Side-chain swaps in a nanobody against a bacterial NAD(P)-binding protein

The target was a bacterial NAD(P)-binding domain-containing protein, possibly just one domain of it.

Target sequence: MKIVIIGGTGLIGSNVTNKLRQLGHTVIAGSPSTGINALTGEGLSDALENADVVVDLSNSPSFEDGPAIQFFQTVGRNILSAERNAGVKHHVILSIVGTHLMEGMGYMRAKKIQEDLVKSSGLPYTIVRSTLFFWKF

Starting nanobody: QVQLQESGGGLVQAGGSLRLSCAVSGISVSTAIMYWYRQAPGKQRELVAIISTSGFTMYADSAKGRFTISRDNTKNTVYLQMDNLKPEDTAVYYCNALHDLEDYWGQGTQVTVSS

Here is the predicted structure of the unmutated complex.
Amino acid sequence: MKIVIIGGTGLIGSNVTNKLRQLGHTVIAGSPSTGINALTGEGLSDALENADVVVDLSNSPSFEDGPAIQFFQTVGRNILSAERNAGVKHHVILSIVGTHLMEGMGYMRAKKIQEDLVKSSGLPYTIVRSTLFFWKF
Amino acid sequence: QVQLQESGGGLVQAGGSLRLSCAVSGISVSTAIMYWYRQAPGKQRELVAIISTSGFTMYADSAKGRFTISRDNTKNTVYLQMDNLKPEDTAVYYCNALHDLEDYWGQGTQVTVSS
Repeated sequence: MKIVIIGGTGLIGSNVTNKLRQLGHTVIAGSPSTGINALTGEGLSDALENADVVVDLSNSPSFEDGPAIQFFQTVGRNILSAERNAGVKHHVILSIVGTHLMEGMGYMRAKKIQEDLVKSSGLPYTIVRSTLFFWKF
Repeated sequence: QVQLQESGGGLVQAGGSLRLSCAVSGISVSTAIMYWYRQAPGKQRELVAIISTSGFTMYADSAKGRFTISRDNTKNTVYLQMDNLKPEDTAVYYCNALHDLEDYWGQGTQVTVSS
């Protein structure tokens, strides 16, 4: 399969990229350093051409409520729109386990609202949830 | 033919309150992500509040504790309750809906807060 990983050059993304390549997939590791900027939309439509799956591992540079929600909504809308235009078959996001128990944390709320954006997109999706420690790194 | 119509703006004294309404037709507010944005003269449009399809809400730091977004599914309407208004809240307020990855915008309603 052709898999595009947004945030694919970071710590988590590079490990996921390597493992998927070892399984025989064609993997594009997307980041601003590779010419793919999900916040601006630059490079998205070219990268997603003939992609089967997109994995969104992007993370907000800020943990403050306003900036975090704006980041995840902007990035998510750009990626999902590019996926629809390219005919991408499946969208995967990395989210956080136990966000229901920690709803007082603004970042966790931003992740929950990101999950709702993906769920409401009309695209097939998978939400992978991990611990807060794993997600921050 | 999705339409969003804001109302409830106006002139109010600092410390006062306003309730903005966004009447929606053509889609259900329960299946859309609903946003309030604002734009002051000479500034970029900024996010004020969001309510997700599951009913989760978040606010910009400038609005937190003073503004409340809500929706009434039976009236297909989204509200922004604005309390303890300040002169820096003066802006055109816009309702925005994201449904099936399509953006819909209202025309905006002016809020003016005098000191």

The site was largely helical, with charged residues such as the target's Arg77, Arg84 and Asp116 lying among the nonpolar Ile69, Leu80 and Ile113. All structures and binding effects here came from computation rather than measurement. Numbering is sequential along each chain, not an antibody scheme. Each mutant was built from and compared with the working design, the best nanobody so far, initially the starting one.

When Ile33→Pro + Phe56→Tyr was introduced, predicted binding weakened. Ile33 in CDR1 had rested against the target's Leu117, and Phe56 in CDR2 against its Lys112 and Ile113. Proline restricts the backbone and tyrosine adds a hydroxyl, but the mutant had no reliable pose to show which mattered.

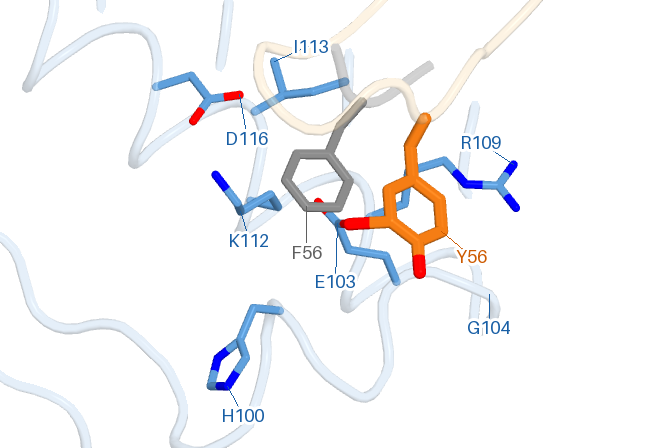
Phe56→Tyr near the target's Lys112 and Ile113, with the old side chain gray, the new one orange and target residues blue. Dashes in these pictures mark polar contacts in a single prediction; the text counts only contacts that most of the models share.

The nanobody bearing Tyr35→Trp + Leu101→Lys was predicted to underperform the working design. Tyr35 in CDR1 had hydrogen-bonded to the target's Gln73 and Arg77, while Leu101 in CDR3 lay against its Leu80, Arg84 and Ser121. The new pose was uncertain, though lysine beside arginine could have been repelled.

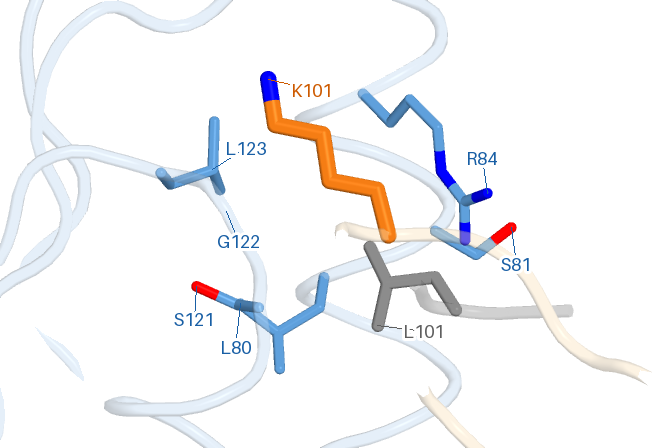
Leu101→Lys near the target's Leu80, Arg84 and Ser121.

With Tyr35→Phe + Phe56→Gly + Tyr59→Phe + Leu98→Ile, binding was expected to weaken. These swaps removed Tyr35's hydroxyl and Phe56's ring, and reshaped Leu98, which had touched the target's Arg77. Tyr59 had only grazed the target. No dependable pose emerged, and no single swap could be blamed.

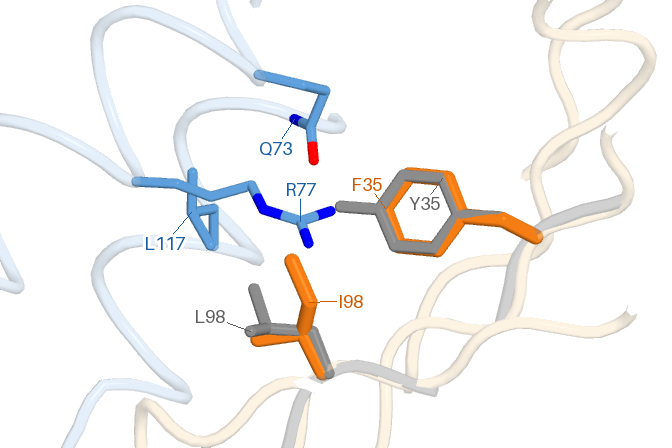
Tyr35→Phe + Leu98→Ile, overlaid on the earlier pose, near the target's Gln73, Arg77 and Leu117.

Predicted binding after Thr53→Val was worse than the working design's. Thr53 in CDR2 had only brushed the target's Asp116 and Ser120. Valine trades its hydroxyl for a methyl, yet the mutant could not be placed reliably, which such faint contacts did not explain.

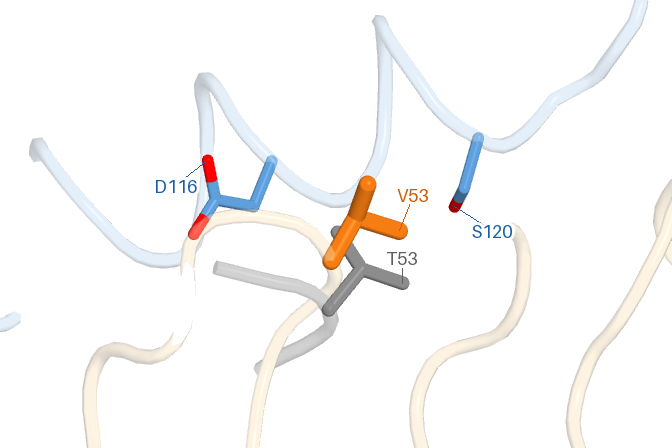
Thr53→Val near the target's Asp116 and Ser120.

Relative to the working design, Tyr35→Arg + Thr57→Asn was predicted to bind worse. Thr57 had bonded to the target's Arg109 through its backbone, which asparagine could also supply. That cast suspicion on Arg35, a positive charge near the target's Arg77, although the pose was too doubtful to confirm it.

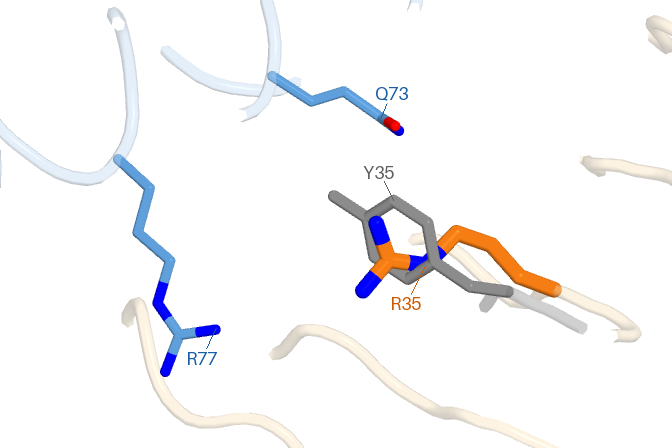
Tyr35→Arg near the target's Gln73 and Arg77.

Introducing Leu98→Ile + Asp100→Arg weakened modelled binding and left the pose unresolved. The backbone of Asp100 in CDR3 had bonded to the target's Arg84. Arginine there may have met repulsion, or isoleucine may have fitted the target's Arg77 less well.

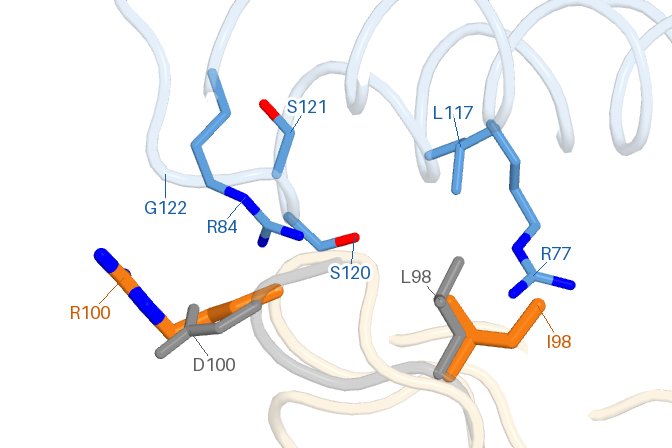
Leu98→Ile + Asp100→Arg near the target's Arg77, Arg84 and Ser120.

The nanobody bearing Ile33→Asn + Thr53→Leu was predicted to outperform the working design. Asn33 exchanged nonpolar contact with the target's Leu117 for hydrogen bonds to its Ser120 and Asp116 backbone, partners well suited to an amide. Leu53 settled against Asp116, and the nanobody's Asp100 gained a backbone-to-backbone bond with the target's Ser120. The pair was carried forward, sharing the credit.

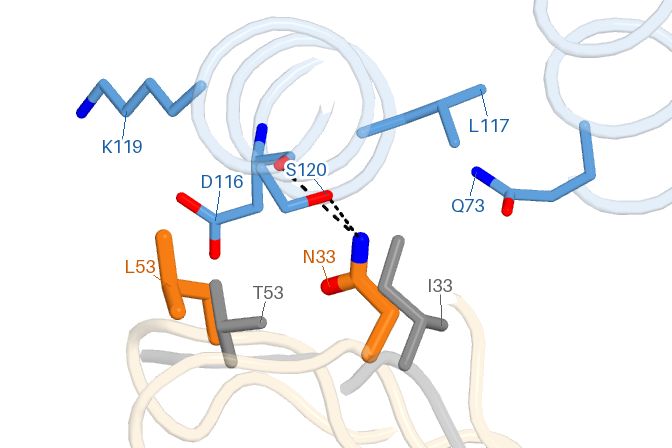
Ile33→Asn + Thr53→Leu near the target's Asp116, Leu117 and Ser120.

With Asp100→Leu, binding was expected to strengthen, and the swap was kept. The bonds to the target's Arg84 and Ser120 used the nanobody's backbone, and both survived. The acid was evidently dispensable, but the unchanged contacts did not explain the gain.

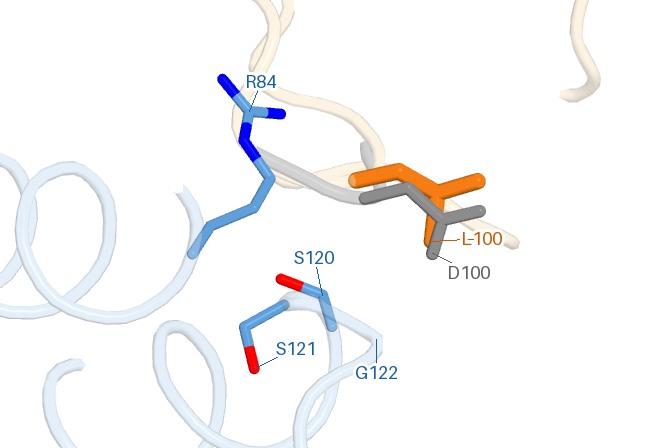
Asp100→Leu near the target's Arg84 and Ser120.

Predicted binding after Leu53→Arg + Asp103→His was far worse than the working design's, with no trustworthy pose. Asp103 in CDR3 had formed a salt bridge with the target's Arg77, which histidine cannot replace. Arginine also replaced the leucine resting on the target's Asp116, so either swap could have contributed.

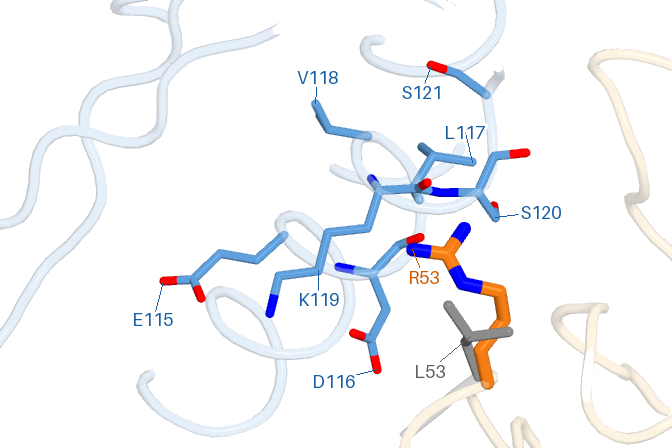
Leu53→Arg, overlaid on the earlier pose, near the target's Asp116, Lys119 and Ser120.

Relative to the working design, Leu53→Phe was predicted to bind about the same. The ring reached beyond the target's Asp116 to its Lys119 and Ser120, but the nanobody's Asn33 lost its bond to the Asp116 backbone. These effects perhaps cancelled, and leucine stayed.

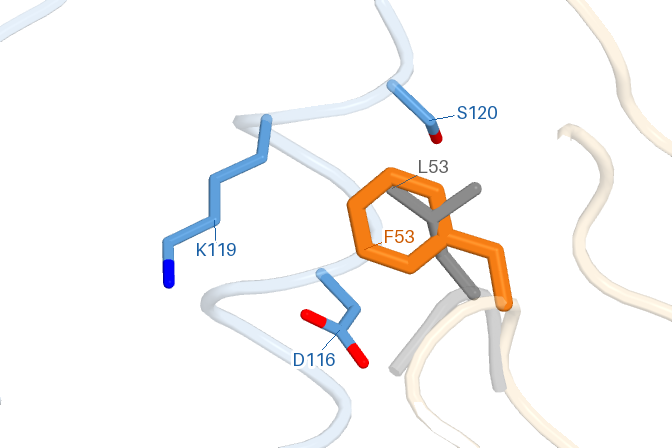
Leu53→Phe near the target's Asp116, Lys119 and Ser120.

When Phe56→Trp + Leu101→Met was introduced, computed binding weakened. Trp56 touched the same target residues as phenylalanine, Arg109, Lys112 and Ile113, so its bulk found no new partner. Met101 kept the target's Leu80 and Ser121 but traded Arg84 and Leu123 for Arg77 and Ser81, possibly a poorer fit.

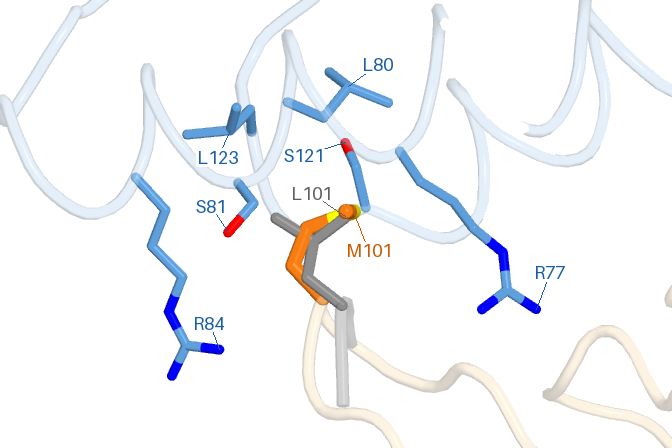
Leu101→Met near the target's Arg77, Leu80, Ser81, Arg84 and Leu123.

The mutant bearing Ile50→Met + Phe56→Val was predicted to outperform the working design and replaced it. Val56 still met the target's Arg109, Lys112 and Ile113, so a ring was unnecessary there. Met50 in CDR2 kept the target's Ile113 but lost Ile69 and Gln73. Other contacts also slipped, including Asn33's bond to the target backbone, leaving the gain unexplained.

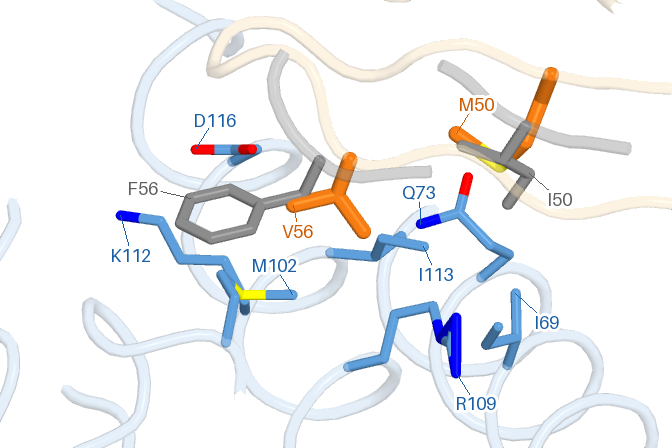
Ile50→Met + Phe56→Val near the target's Ile69, Arg109, Lys112 and Ile113.

With Tyr35→Ile + Ser54→Phe + His99→Ser + Glu102→Pro, binding was expected to weaken sharply. The swaps removed side chains that had hydrogen-bonded to the target's Gln73 (Tyr35) and Asp116 (Ser54), and Glu102's salt bridge to its Arg84. His99 had made little contact. The combined polar losses plausibly explained why no credible pose remained.

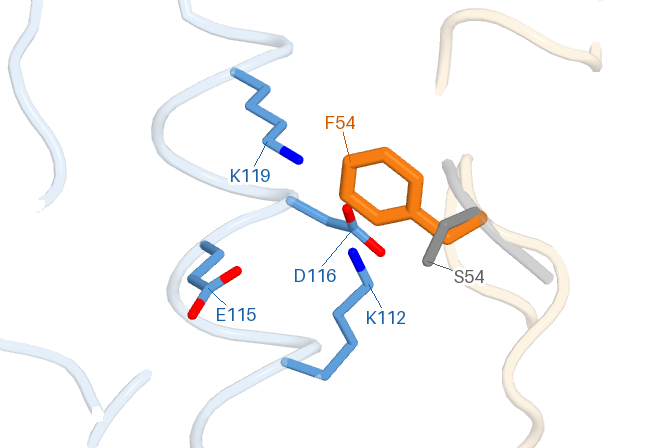
Ser54→Phe, overlaid on the earlier pose, near the target's Lys112, Asp116 and Lys119.

Predicted binding after Ser52→Val was worse than the working design's. Valine at this CDR2 position added contact with the target's Ile113 but could not hydrogen-bond to its Asp116 as serine had. Beside a carboxylate, the hydroxyl was apparently worth more than extra packing.

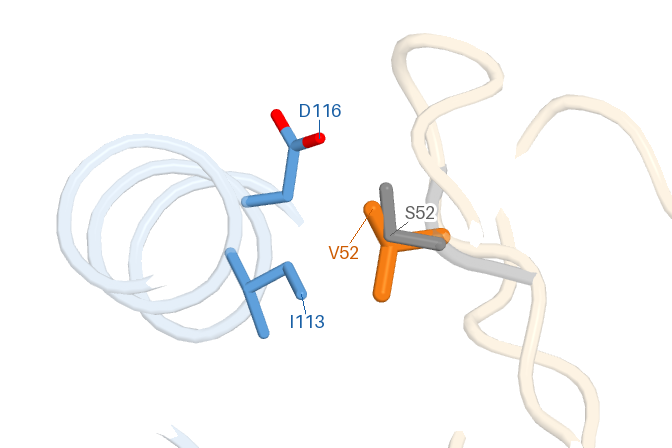
Ser52→Val near the target's Ile113 and Asp116.

Relative to the working design, Ser28→Thr was predicted to bind about equally and was set aside. Neither side chain at this CDR1 position made lasting contact, although the nanobody's Leu53 now touched the target's Ser120.

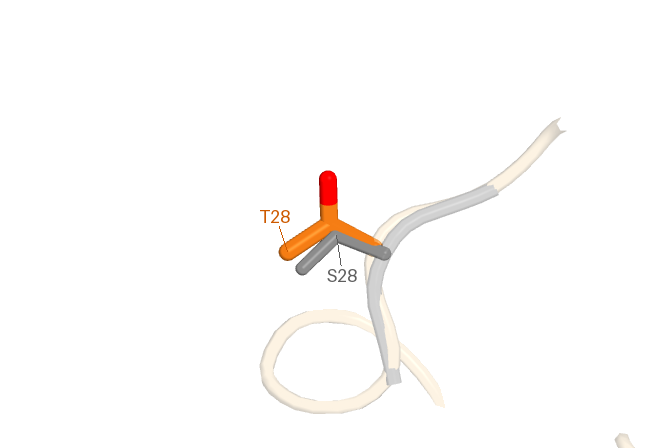
Ser28→Thr, with no target residue close enough to draw.

Introducing Val56→Arg + Glu102→Asp weakened predicted binding. Arg56 formed a salt bridge with the target's Asp116 but lost contact with its Arg109, and the nanobody's Ser54 lost its backbone bond to Asp116. Asp102 kept the bridge to the target's Arg84. Arginine may have disturbed an already well-partnered aspartate, though the shorter acid could also have mattered.

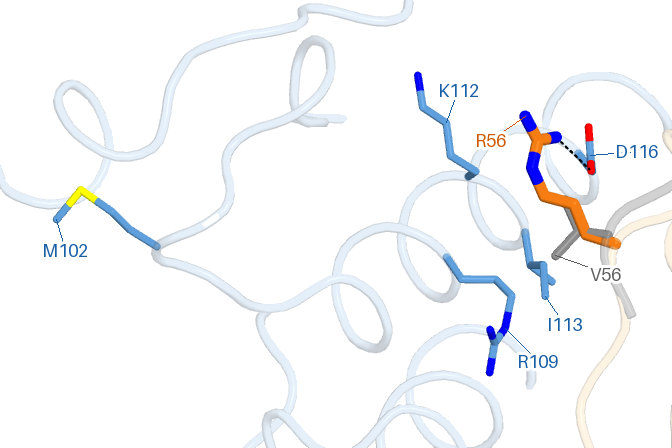
Val56→Arg near the target's Arg109, Lys112, Ile113 and Asp116.

The nanobody bearing Ser28→Thr + Val29→Phe + Thr31→Asn + Met58→Phe was predicted to outperform the working design, and all four swaps were kept. Thr28 and Phe29 made no sustained target contact, while Asn31 gained a backbone hydrogen bond to the target's Ser120. In CDR2, Met58 had by then touched only the target's Ile69, whereas the flat Phe58 ring also covered Asp65 and Gly66, where the lack of a side chain leaves room. Asn33 regained its bond to the target's Asp116 backbone as Ser54 lost its backbone bond to that residue. Positions 31 and 58 were plausible contributors, but neither was tested alone.

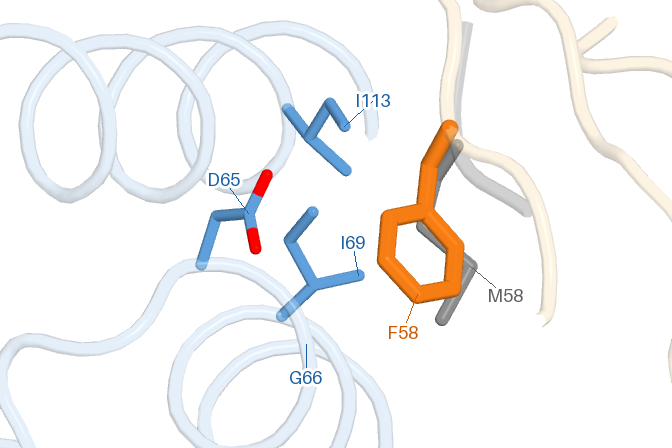
Met58→Phe near the target's Asp65, Gly66 and Ile69.

With Ala32→Ser, binding was expected to stay about the same. Ala32 in CDR1 had just skimmed the target's Ser120, and serine's hydroxyl found no stable partner there, so alanine stayed.

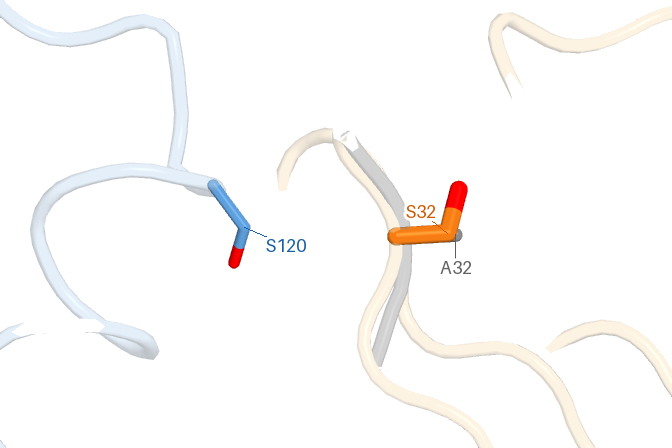
Ala32→Ser near the target's Ser120.

The best design overall carried Ser28→Thr + Val29→Phe + Thr31→Asn + Ile33→Asn + Ile50→Met + Thr53→Leu + Phe56→Val + Met58→Phe + Asp100→Leu. It was predicted to bind far better than the start, with a confidently modelled interface.

Final nanobody: QVQLQESGGGLVQAGGSLRLSCAVSGITFSNANMYWYRQAPGKQRELVAMISLSGVTFYADSAKGRFTISRDNTKNTVYLQMDNLKPEDTAVYYCNALHLLEDYWGQGTQVTVSS

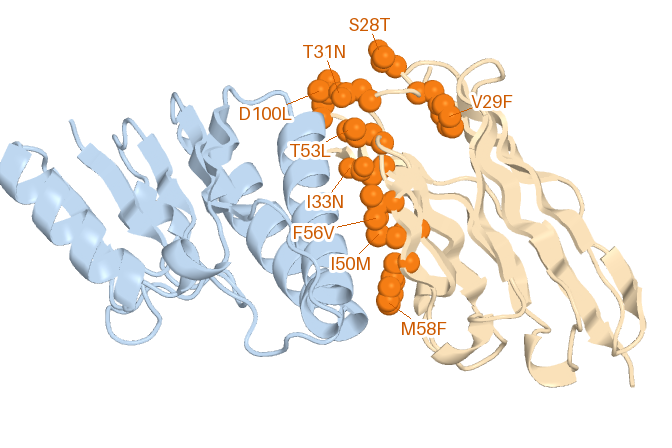
The final complex, with the target pale blue, the nanobody pale orange and side chains differing from the start as orange spheres.

The predictions favored small polar side chains around the target's Asp116, namely the nanobody's Ser52, Ser54 and Asn33, with Ser52 the most directly tested. They favored nonpolar ones alongside: Met50 and Val56 on the target's Ile113, Leu53 or Phe53 on its Asp116 and Lys119, Phe58 over its Gly66 and Ile69, and Leu101 on its Leu80. The best design also kept Tyr35 for the target's Gln73 and acids at 102 and 103 for its Arg84 and Arg77. Nanobody positions 31, 57, 98 and 100 bonded through their backbones, and position 100 preferred leucine to aspartate.

The predictions argued against valine at 52 or 53. Every mutant that replaced Tyr35 or Leu101, or added arginine or lysine at this arginine-rich site, was also predicted to bind worse, although those swaps always came with others, so the warnings are less certain.